# Nanobody variants against a thiamine biosynthesis protein

The target was a thiamine biosynthesis protein from Propionibacterium freudenreichii.

Target sequence: MKVIINGEATQVDADTVAALVSQRTGRALAPDGTPADGGRLGLAVALNDEVVLRRNWHATPLTEGATIEIVTATQGG

Starting nanobody, numbered sequentially: QVQLQESGGGLVQAGGSLKLSCTASGLTSSIGMMGWFRQIARKKREFVASISIYSGSTNYLDSVKGRFIISRDDAKNTLYLQMNSLKPEDTAVYYCAAWAVLDGEDDYTIEKYWGQGTQVTVSS

Computed backbone of the complex, before any changes:
């Protein structure tokens, strides 16, 4: 399926936001979107200009041509 | 809360250039990404460009790639859009956007903020 990630057209083999995040980070995710190996991902996701909360990543389908923003949390404020 | 204020819009002939600015104020340390959108009357806002604050990675709408350059001055919390080789099709209200990343129940959440917009008009 072809999607747009942070403005870049990308062919992905993922059907949910959780699967996409897992593939891009290389980290297995629990059903609530937390990394199975511990720690925090340090990122947030929007799909078609709407935020997808981490707990909802697993249940949020991707569609052909979707626009996705993956935003890294800032270091220190 | 984050406040965004755009400037730099105006009237320009086709082939010309403009540089838009967007100054962020308020809780700016939470901003993880900034970008530009544009809106032609009675149409949806269209993504133009974005820049990730942490990594500096940039992204562009295909039709502006190579003509527009997004950049940021970290010290001033100011986002820029250098628009070159402007076409009448680029005529729109340009909005600055910021994505604030907040530590919430599900690790991180995003709040999206918009400026008031600045008009860019490209005459043929």
């Amino acid at each position: 399926m072809k999607v747009i990630i942070n403005g870049e057209a990308t062919q992905v083999d993922a059907d949910t936001v959780a699967a996409l995040v897992s593939q891009r980070t290389g980290r297995a995710l629990a059903p609530d979107g937390t990394p199975a190996d511990g720690g925090r991902l340090g990122l947030a996701v929007a799909l078609n200009d709407e935020v997808v909360l981490r707990r909802n990543w697993h249940a949020t389908p991707l569609t052909e041509g979707a626009t996705i923003e993956i935003v890294t949390a800032t270091q220190g404020g | 809360q984050v406040q965004l204020q755009e400037s730099g819009g105006g009237l320009v002939q086709a082939g010309g250039s403009l540089k838009l600015s967007c100054t962020a104020s308020g809780l700016t340390s939470s901003i993880g990404m900034m970008g530009w959108f544009r809106q032609i009357a009675r149409k949806k806002r269209e993504f133009v460009a974005s820049i990730s604050i942490y990594s500096g990675s940039t992204n562009y709408l295909d039709s502006v790639k190579g003509r527009f350059i997004i950049s940021r001055d970290d010290a001033k919390n100011t986002l820029y859009l250098q628009m070159n080789s402007l076409k009448p099709e680029d005529t729109a209200v340009y909005y600055c956007a910021a994505w604030a990343v907040l530590d919430g129940e599900d690790d991180y959440t995003i709040e999206k903020y918009w400026g008031q917009g600045t008009q860019v008009t490209v005459s043929s």

All structures and binding effects here were computed, and only experiments could confirm them.

## 1. Positions 59 and 108

The binder edits were N to T at position 59 (CDR2) and Y to L at position 108 (CDR3). N59 had touched target N6 and G7, hydrogen-bonding to the N6 backbone, while Y108 lay against target R40, G42, L43, A44 and A73. The variant was a poorer predicted binder and was dropped. It could not be placed reliably, and neither edit could be singled out.

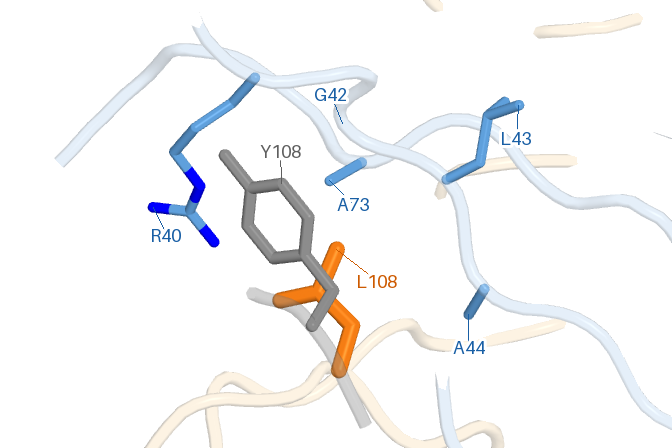
Y to L at position 108 near target R40, A44 and A73, with the old side chain gray, the new one orange and target residues blue. Here and below, any dashes link polar atoms that lie close in one sampled model; only those that persist from model to model count as bonds in the text.

## 2. Positions 59 and 110

N to L at position 59 accompanied I to V at position 110 (CDR3), where isoleucine had contacted target strand residues A44, V45 and V71. The pair was predicted to be strongly deleterious and was discarded. The binding mode was uncertain, though valine may have underfilled this hydrophobic patch.

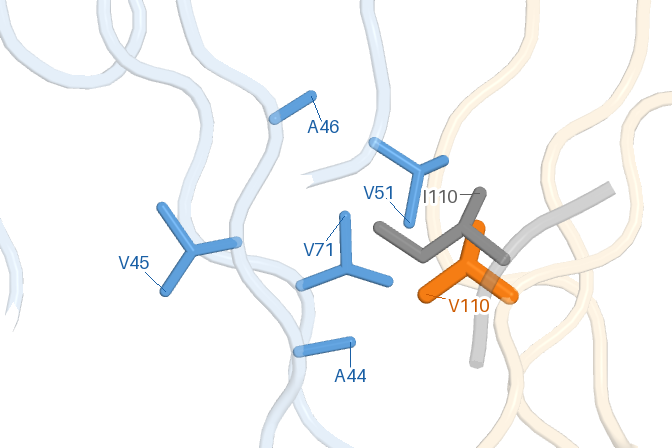
I to V at position 110 near target A44, V45 and V71.

## 3. Position 59

N to V at position 59 removed the amide bonded to the target N6 backbone. The edit was predicted to be neutral and was not kept. V59 rested on target G7 and E8, suggesting that packing could replace the hydrogen bond.

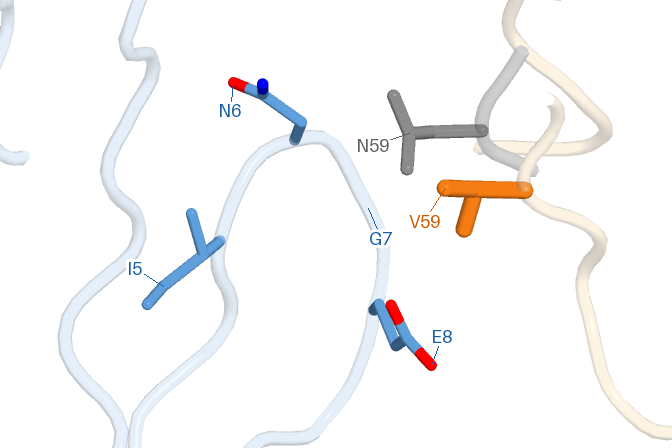
N to V at position 59 beside target N6, G7 and E8.

## 4. Positions 106 and 108

In CDR3, D to H at position 106 joined Y to H at position 108. D106 had a backbone hydrogen bond to target R54 and a salt bridge to R55; Y108 covered the target's A44 patch. The variant was predicted to bind more weakly and was dropped. No dependable pose emerged, but a smaller, polar ring may have suited that patch poorly.

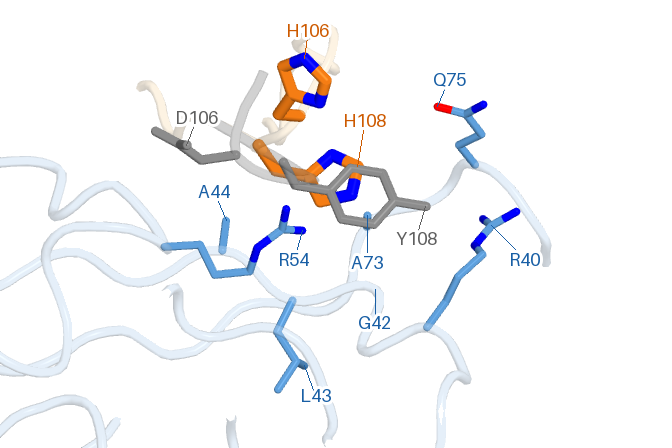
Y to H at position 108 and D to H at position 106, with target R40, A44 and R54.

## 5. Position 106

D to T at position 106 removed the charge paired with target R55. Predicted binding was essentially unchanged, and the parent sequence stood. T106 kept the backbone bond to target R54. Binder F47 gained contact with target N6, and binder K65 a salt bridge to target E8, possibly offsetting the loss.

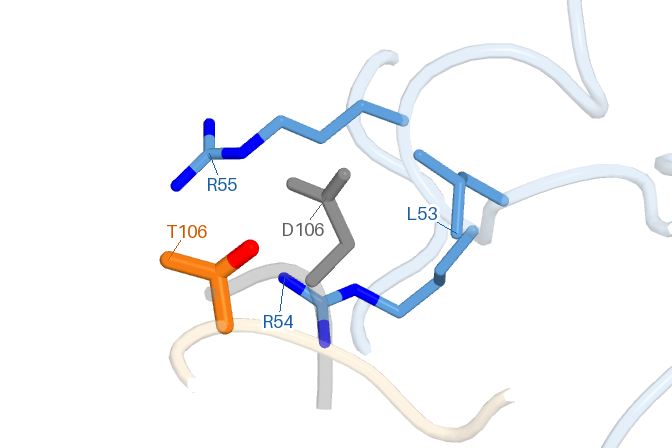
D to T at position 106 near target R54 and R55.

## 6. Position 54

Y to F at position 54 (CDR2) altered a ring resting on target T72. The edit was predicted to be neutral and was not retained. F54 touched target T72, T74 and Q75, so the hydroxyl seemed dispensable.

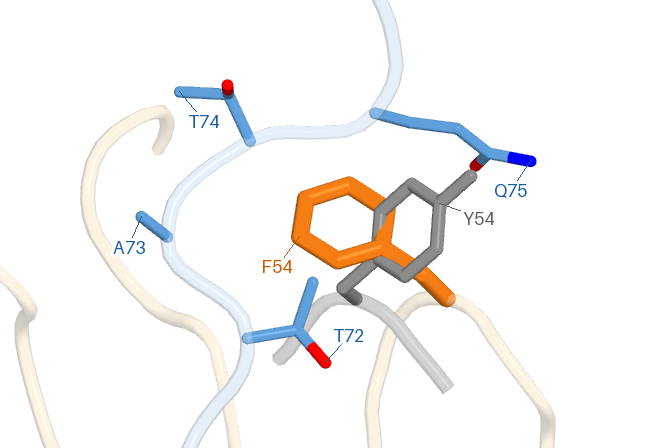
Y to F at position 54 beside target T72, T74 and Q75.

## 7. Position 106

D to Q at position 106 replaced the residue linked to target R54 and R55. The variant was a comparable predicted binder and was set aside. Q106 hydrogen-bonded to target R55, apparently an adequate substitute for the salt bridge.

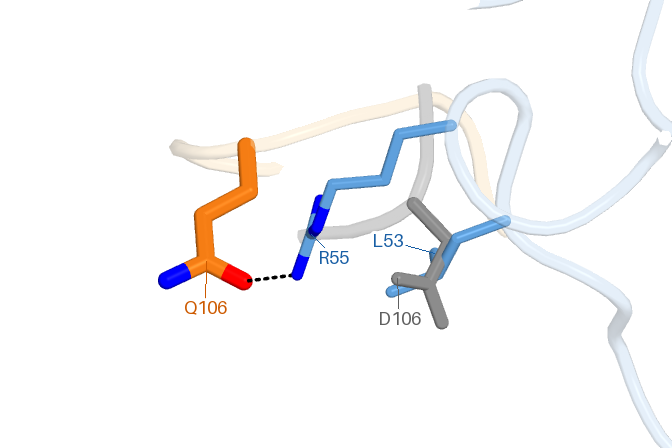
D to Q at position 106 near target L53 and R55, with the old binder overlaid on the new pose.

## 8. Positions 54 and 102

Y to F at position 54, beside target T72, was combined with L to F at position 102, a CDR3 site without persistent target contact. The pair was predicted to be neutral, leaving the parent sequence in place. F54 touched target T72 and T74, while F102 found no lasting partner.

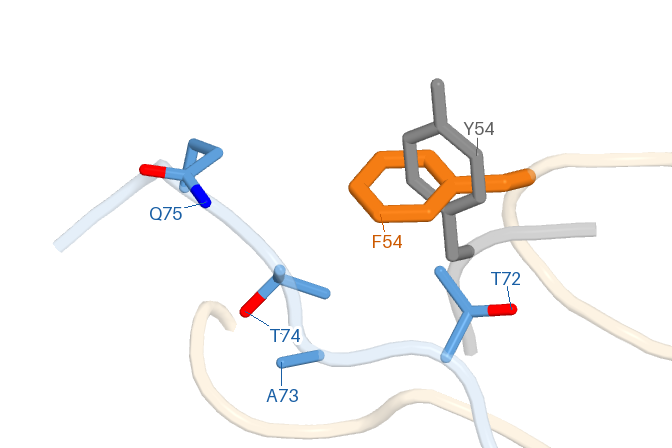
Y to F at position 54 near target T72 and T74.

## 9. Position 108

Y to F at position 108 modified the ring lying on target R40, G42, L43, A44 and A73. Predicted binding hardly moved, and tyrosine stayed. F108 preserved all these contacts, suggesting that the ring mattered more than its hydroxyl.

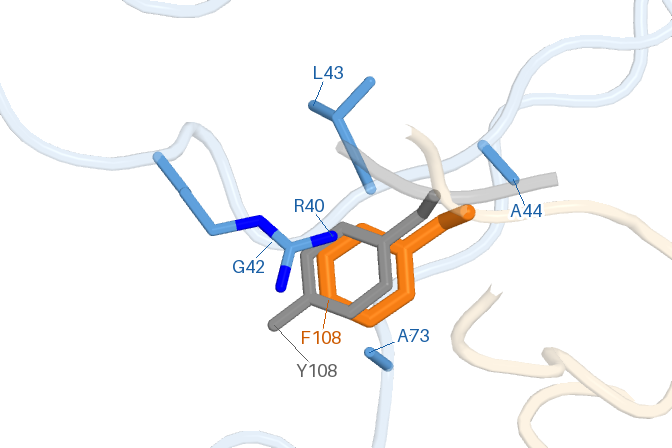
Y to F at position 108 against target R40, G42, L43, A44 and A73.

## 10. Position 103

D to Q at position 103 (CDR3) neutralized a salt-bridge partner of target R40. The variant was predicted to bind about as tightly and was not adopted. Q103 made no stable contact, so the bridge probably contributed little, as is common where water competes.

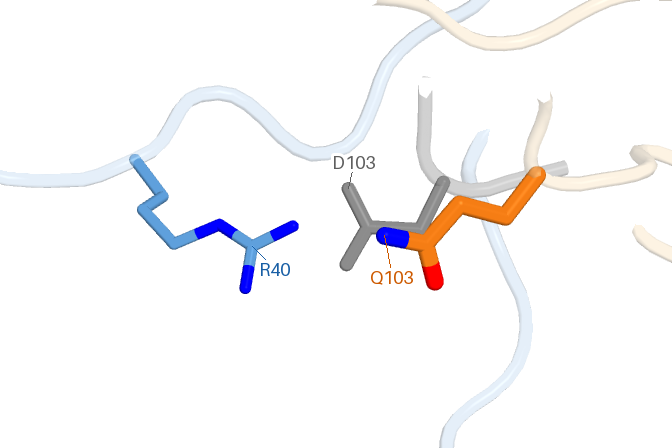
D to Q at position 103 near target R40.

## 11. Position 104

G to Y at position 104 (CDR3) added a ring where glycine had no consistent target contact. The edit was predicted to be strongly beneficial, and the variant became the parent sequence. Y104 leaned on target L53, plausibly burying hydrophobic surface; replacing glycine may also have stiffened the loop.

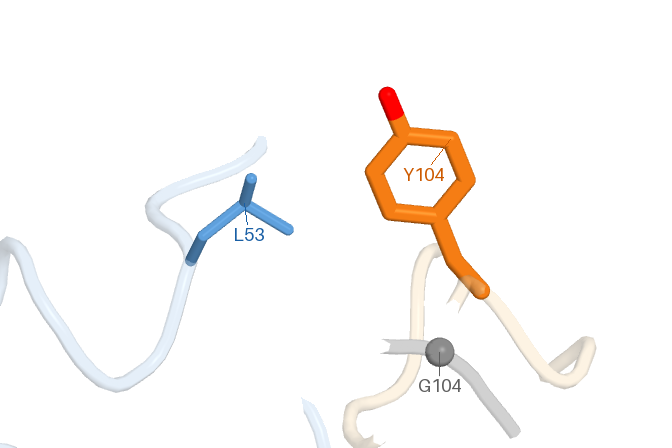
G to Y at position 104 beside target L53.

## 12. Position 101

V to I at position 101 (CDR3) enlarged a residue touching target V71 and A73. This was predicted to be neutral and was not kept. I101 also reached target L43, A44 and T72, and binder Y108 gained contact with target L43. Binder Y54 lost target T72, however, perhaps cancelling the gain.

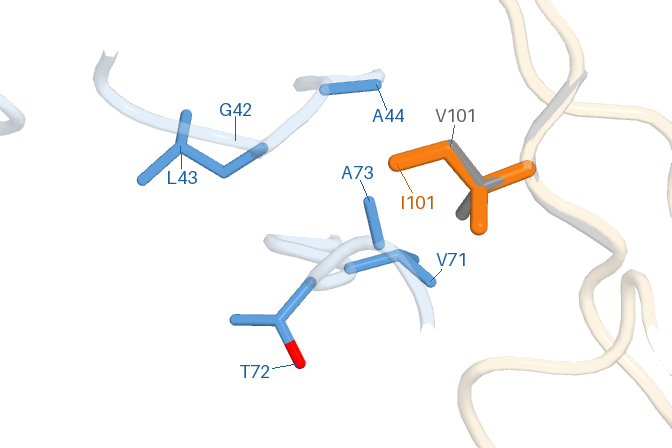
V to I at position 101 among target L43, A44, V71, T72 and A73.

## 13. Position 59

N to R at position 59 replaced an amide that, in this parent sequence, bonded to the target N6 backbone and touched E8. The variant was predicted to bind much more weakly and was rejected. R59 formed a salt bridge with target E8, as did binder K112 with target E69. However, R59 approached the like-charged target R24, and binder S50 lost its bond to the target N6 backbone. Repulsion and bulk probably outweighed the new bridges.

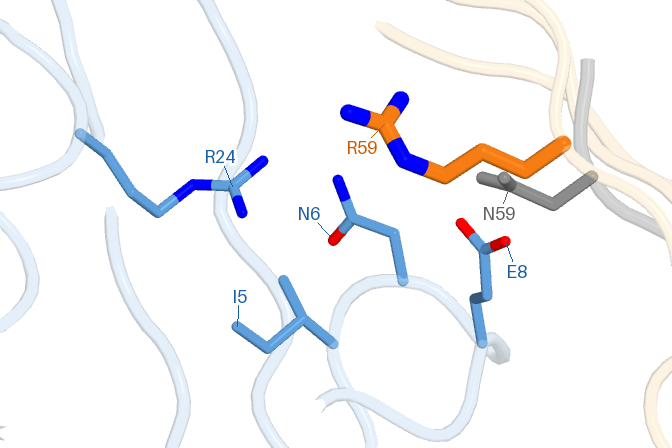
N to R at position 59 near target N6, E8 and R24.

## 14. Position 108

Y to F at position 108 was tested where tyrosine now hydrogen-bonded to target R40 and touched G42, A44 and A73. The edit was predicted to be neutral, and the parent sequence remained. F108 lacked the bond but contacted those residues and target L43, again suggesting that packing sufficed.

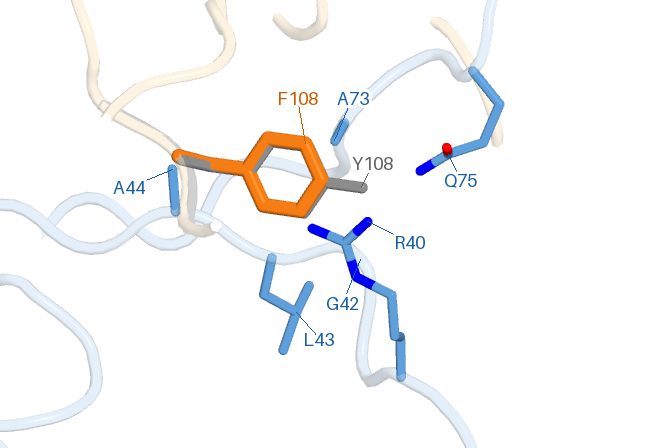
Y to F at position 108 beside target R40, L43, A44 and A73.

## 15. Positions 106 and 110

D to Y at position 106 came with I to A at position 110. The D106 backbone had bonded to target R54, and I110 had covered target A44, V45 and V71. The variant was a much poorer predicted binder and was discarded. Its placement was unresolved. As in variant 2, shortening I110 may have left a hydrophobic gap, but neither variant isolated that effect.

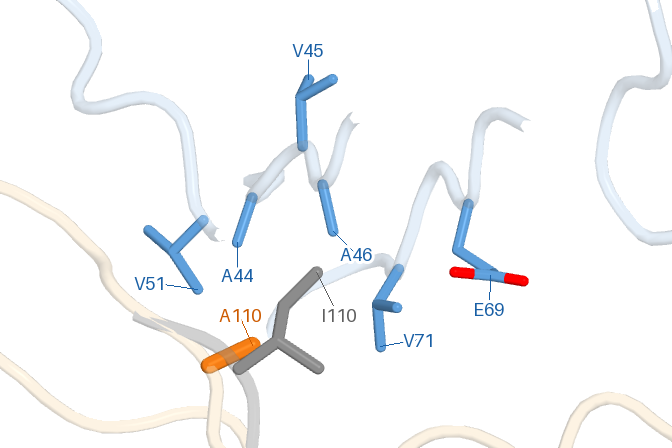
I to A at position 110 near target A44, V45 and V71.

## 16. Position 54

Y to L at position 54 exchanged the ring on target T72 for an aliphatic chain. The edit was predicted to be beneficial and entered the parent sequence. L54 touched target T74 instead, and binder Y108 gained contact with target L43. Since phenylalanine had also reached T74 without benefit, leucine's smaller size may have been what helped.

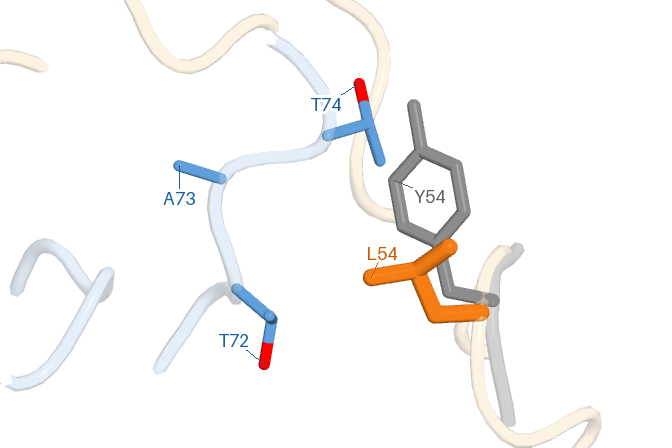
Y to L at position 54 near target T72 and T74.

## 17. Position 101

V to I at position 101, over target V71 and A73, was tried in the updated parent sequence. Predicted binding was similar, so valine stayed. I101 added target L43, A44 and T72, and binder I110 reached target A46, but binder L54 lost target T74. Extra bulk again seemed to trade one contact for another.

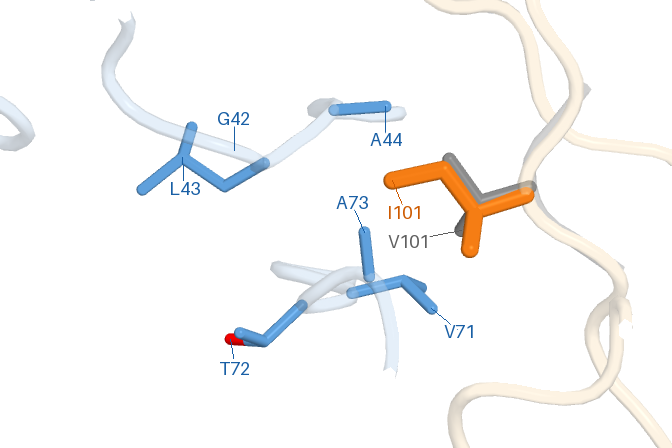
V to I at position 101 near target L43, A44, V71, T72 and A73.

## 18. Positions 33 and 107

M to R at position 33 (CDR1) was paired with D to Q at position 107 (CDR3). M33 had touched target N6, E69 and V71; D107 had packed against target R54, forming a salt bridge and bonding to its backbone. The variant was predicted to bind more tightly and became the parent sequence.

R33 retained only target N6, while Q107 lay on target L53 and R54 and hydrogen-bonded to the R54 and R55 backbones. Binder W99 gained a hydrogen bond to target E69, and binder D103 and D106 gained salt bridges to target R40. Binder S50 lost its bond to target N6, and Y104 left target L53. The rearranged polar network may explain the gain, but neither edit could be credited alone.

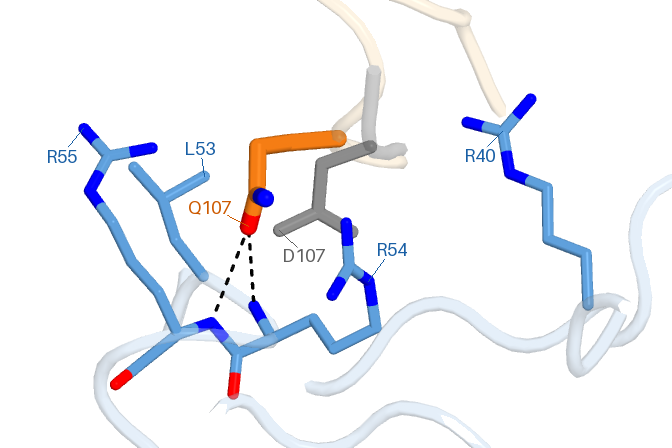
D to Q at position 107 near target R40, L53, R54 and R55.

## Final design and target preferences

The best design carried R33, L54, Y104 and Q107. It had a confidently modelled interface and was predicted to bind much more tightly than the starting nanobody.

Final sequence: QVQLQESGGGLVQAGGSLKLSCTASGLTSSIGRMGWFRQIARKKREFVASISILSGSTNYLDSVKGRFIISRDDAKNTLYLQMNSLKPEDTAVYYCAAWAVLDYEDQYTIEKYWGQGTQVTVSS

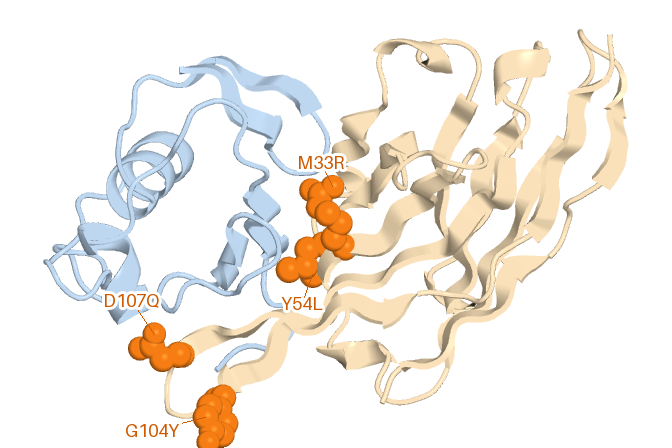
The final complex, with the target pale blue, the binder pale orange and side chains differing from the start as orange spheres.

The predictions favored hydrophobic CDR3 coverage of the target surface around A44, V45, V71 and A73, supplied by binder W99, V101, Y108 and I110. Position 108 accepted tyrosine or phenylalanine, and enlarging V101 added no net benefit. Smaller residues at 108 or 110 appeared unfavorable, although they were tested only in paired edits.

At the margins, the predictions favored leucine over aromatics at binder position 54 and tyrosine over glycine at 104, although the final model lacked their initial contacts with target T74 and L53. Glutamine at 107, bonding to the target R54 and R55 backbones, was favored together with R33. Binder charges at 103 and 106 seemed individually dispensable in the starting design. Position 59 tolerated compact, uncharged asparagine or valine, whereas arginine there, close to target R24, was the clearest single edit to avoid.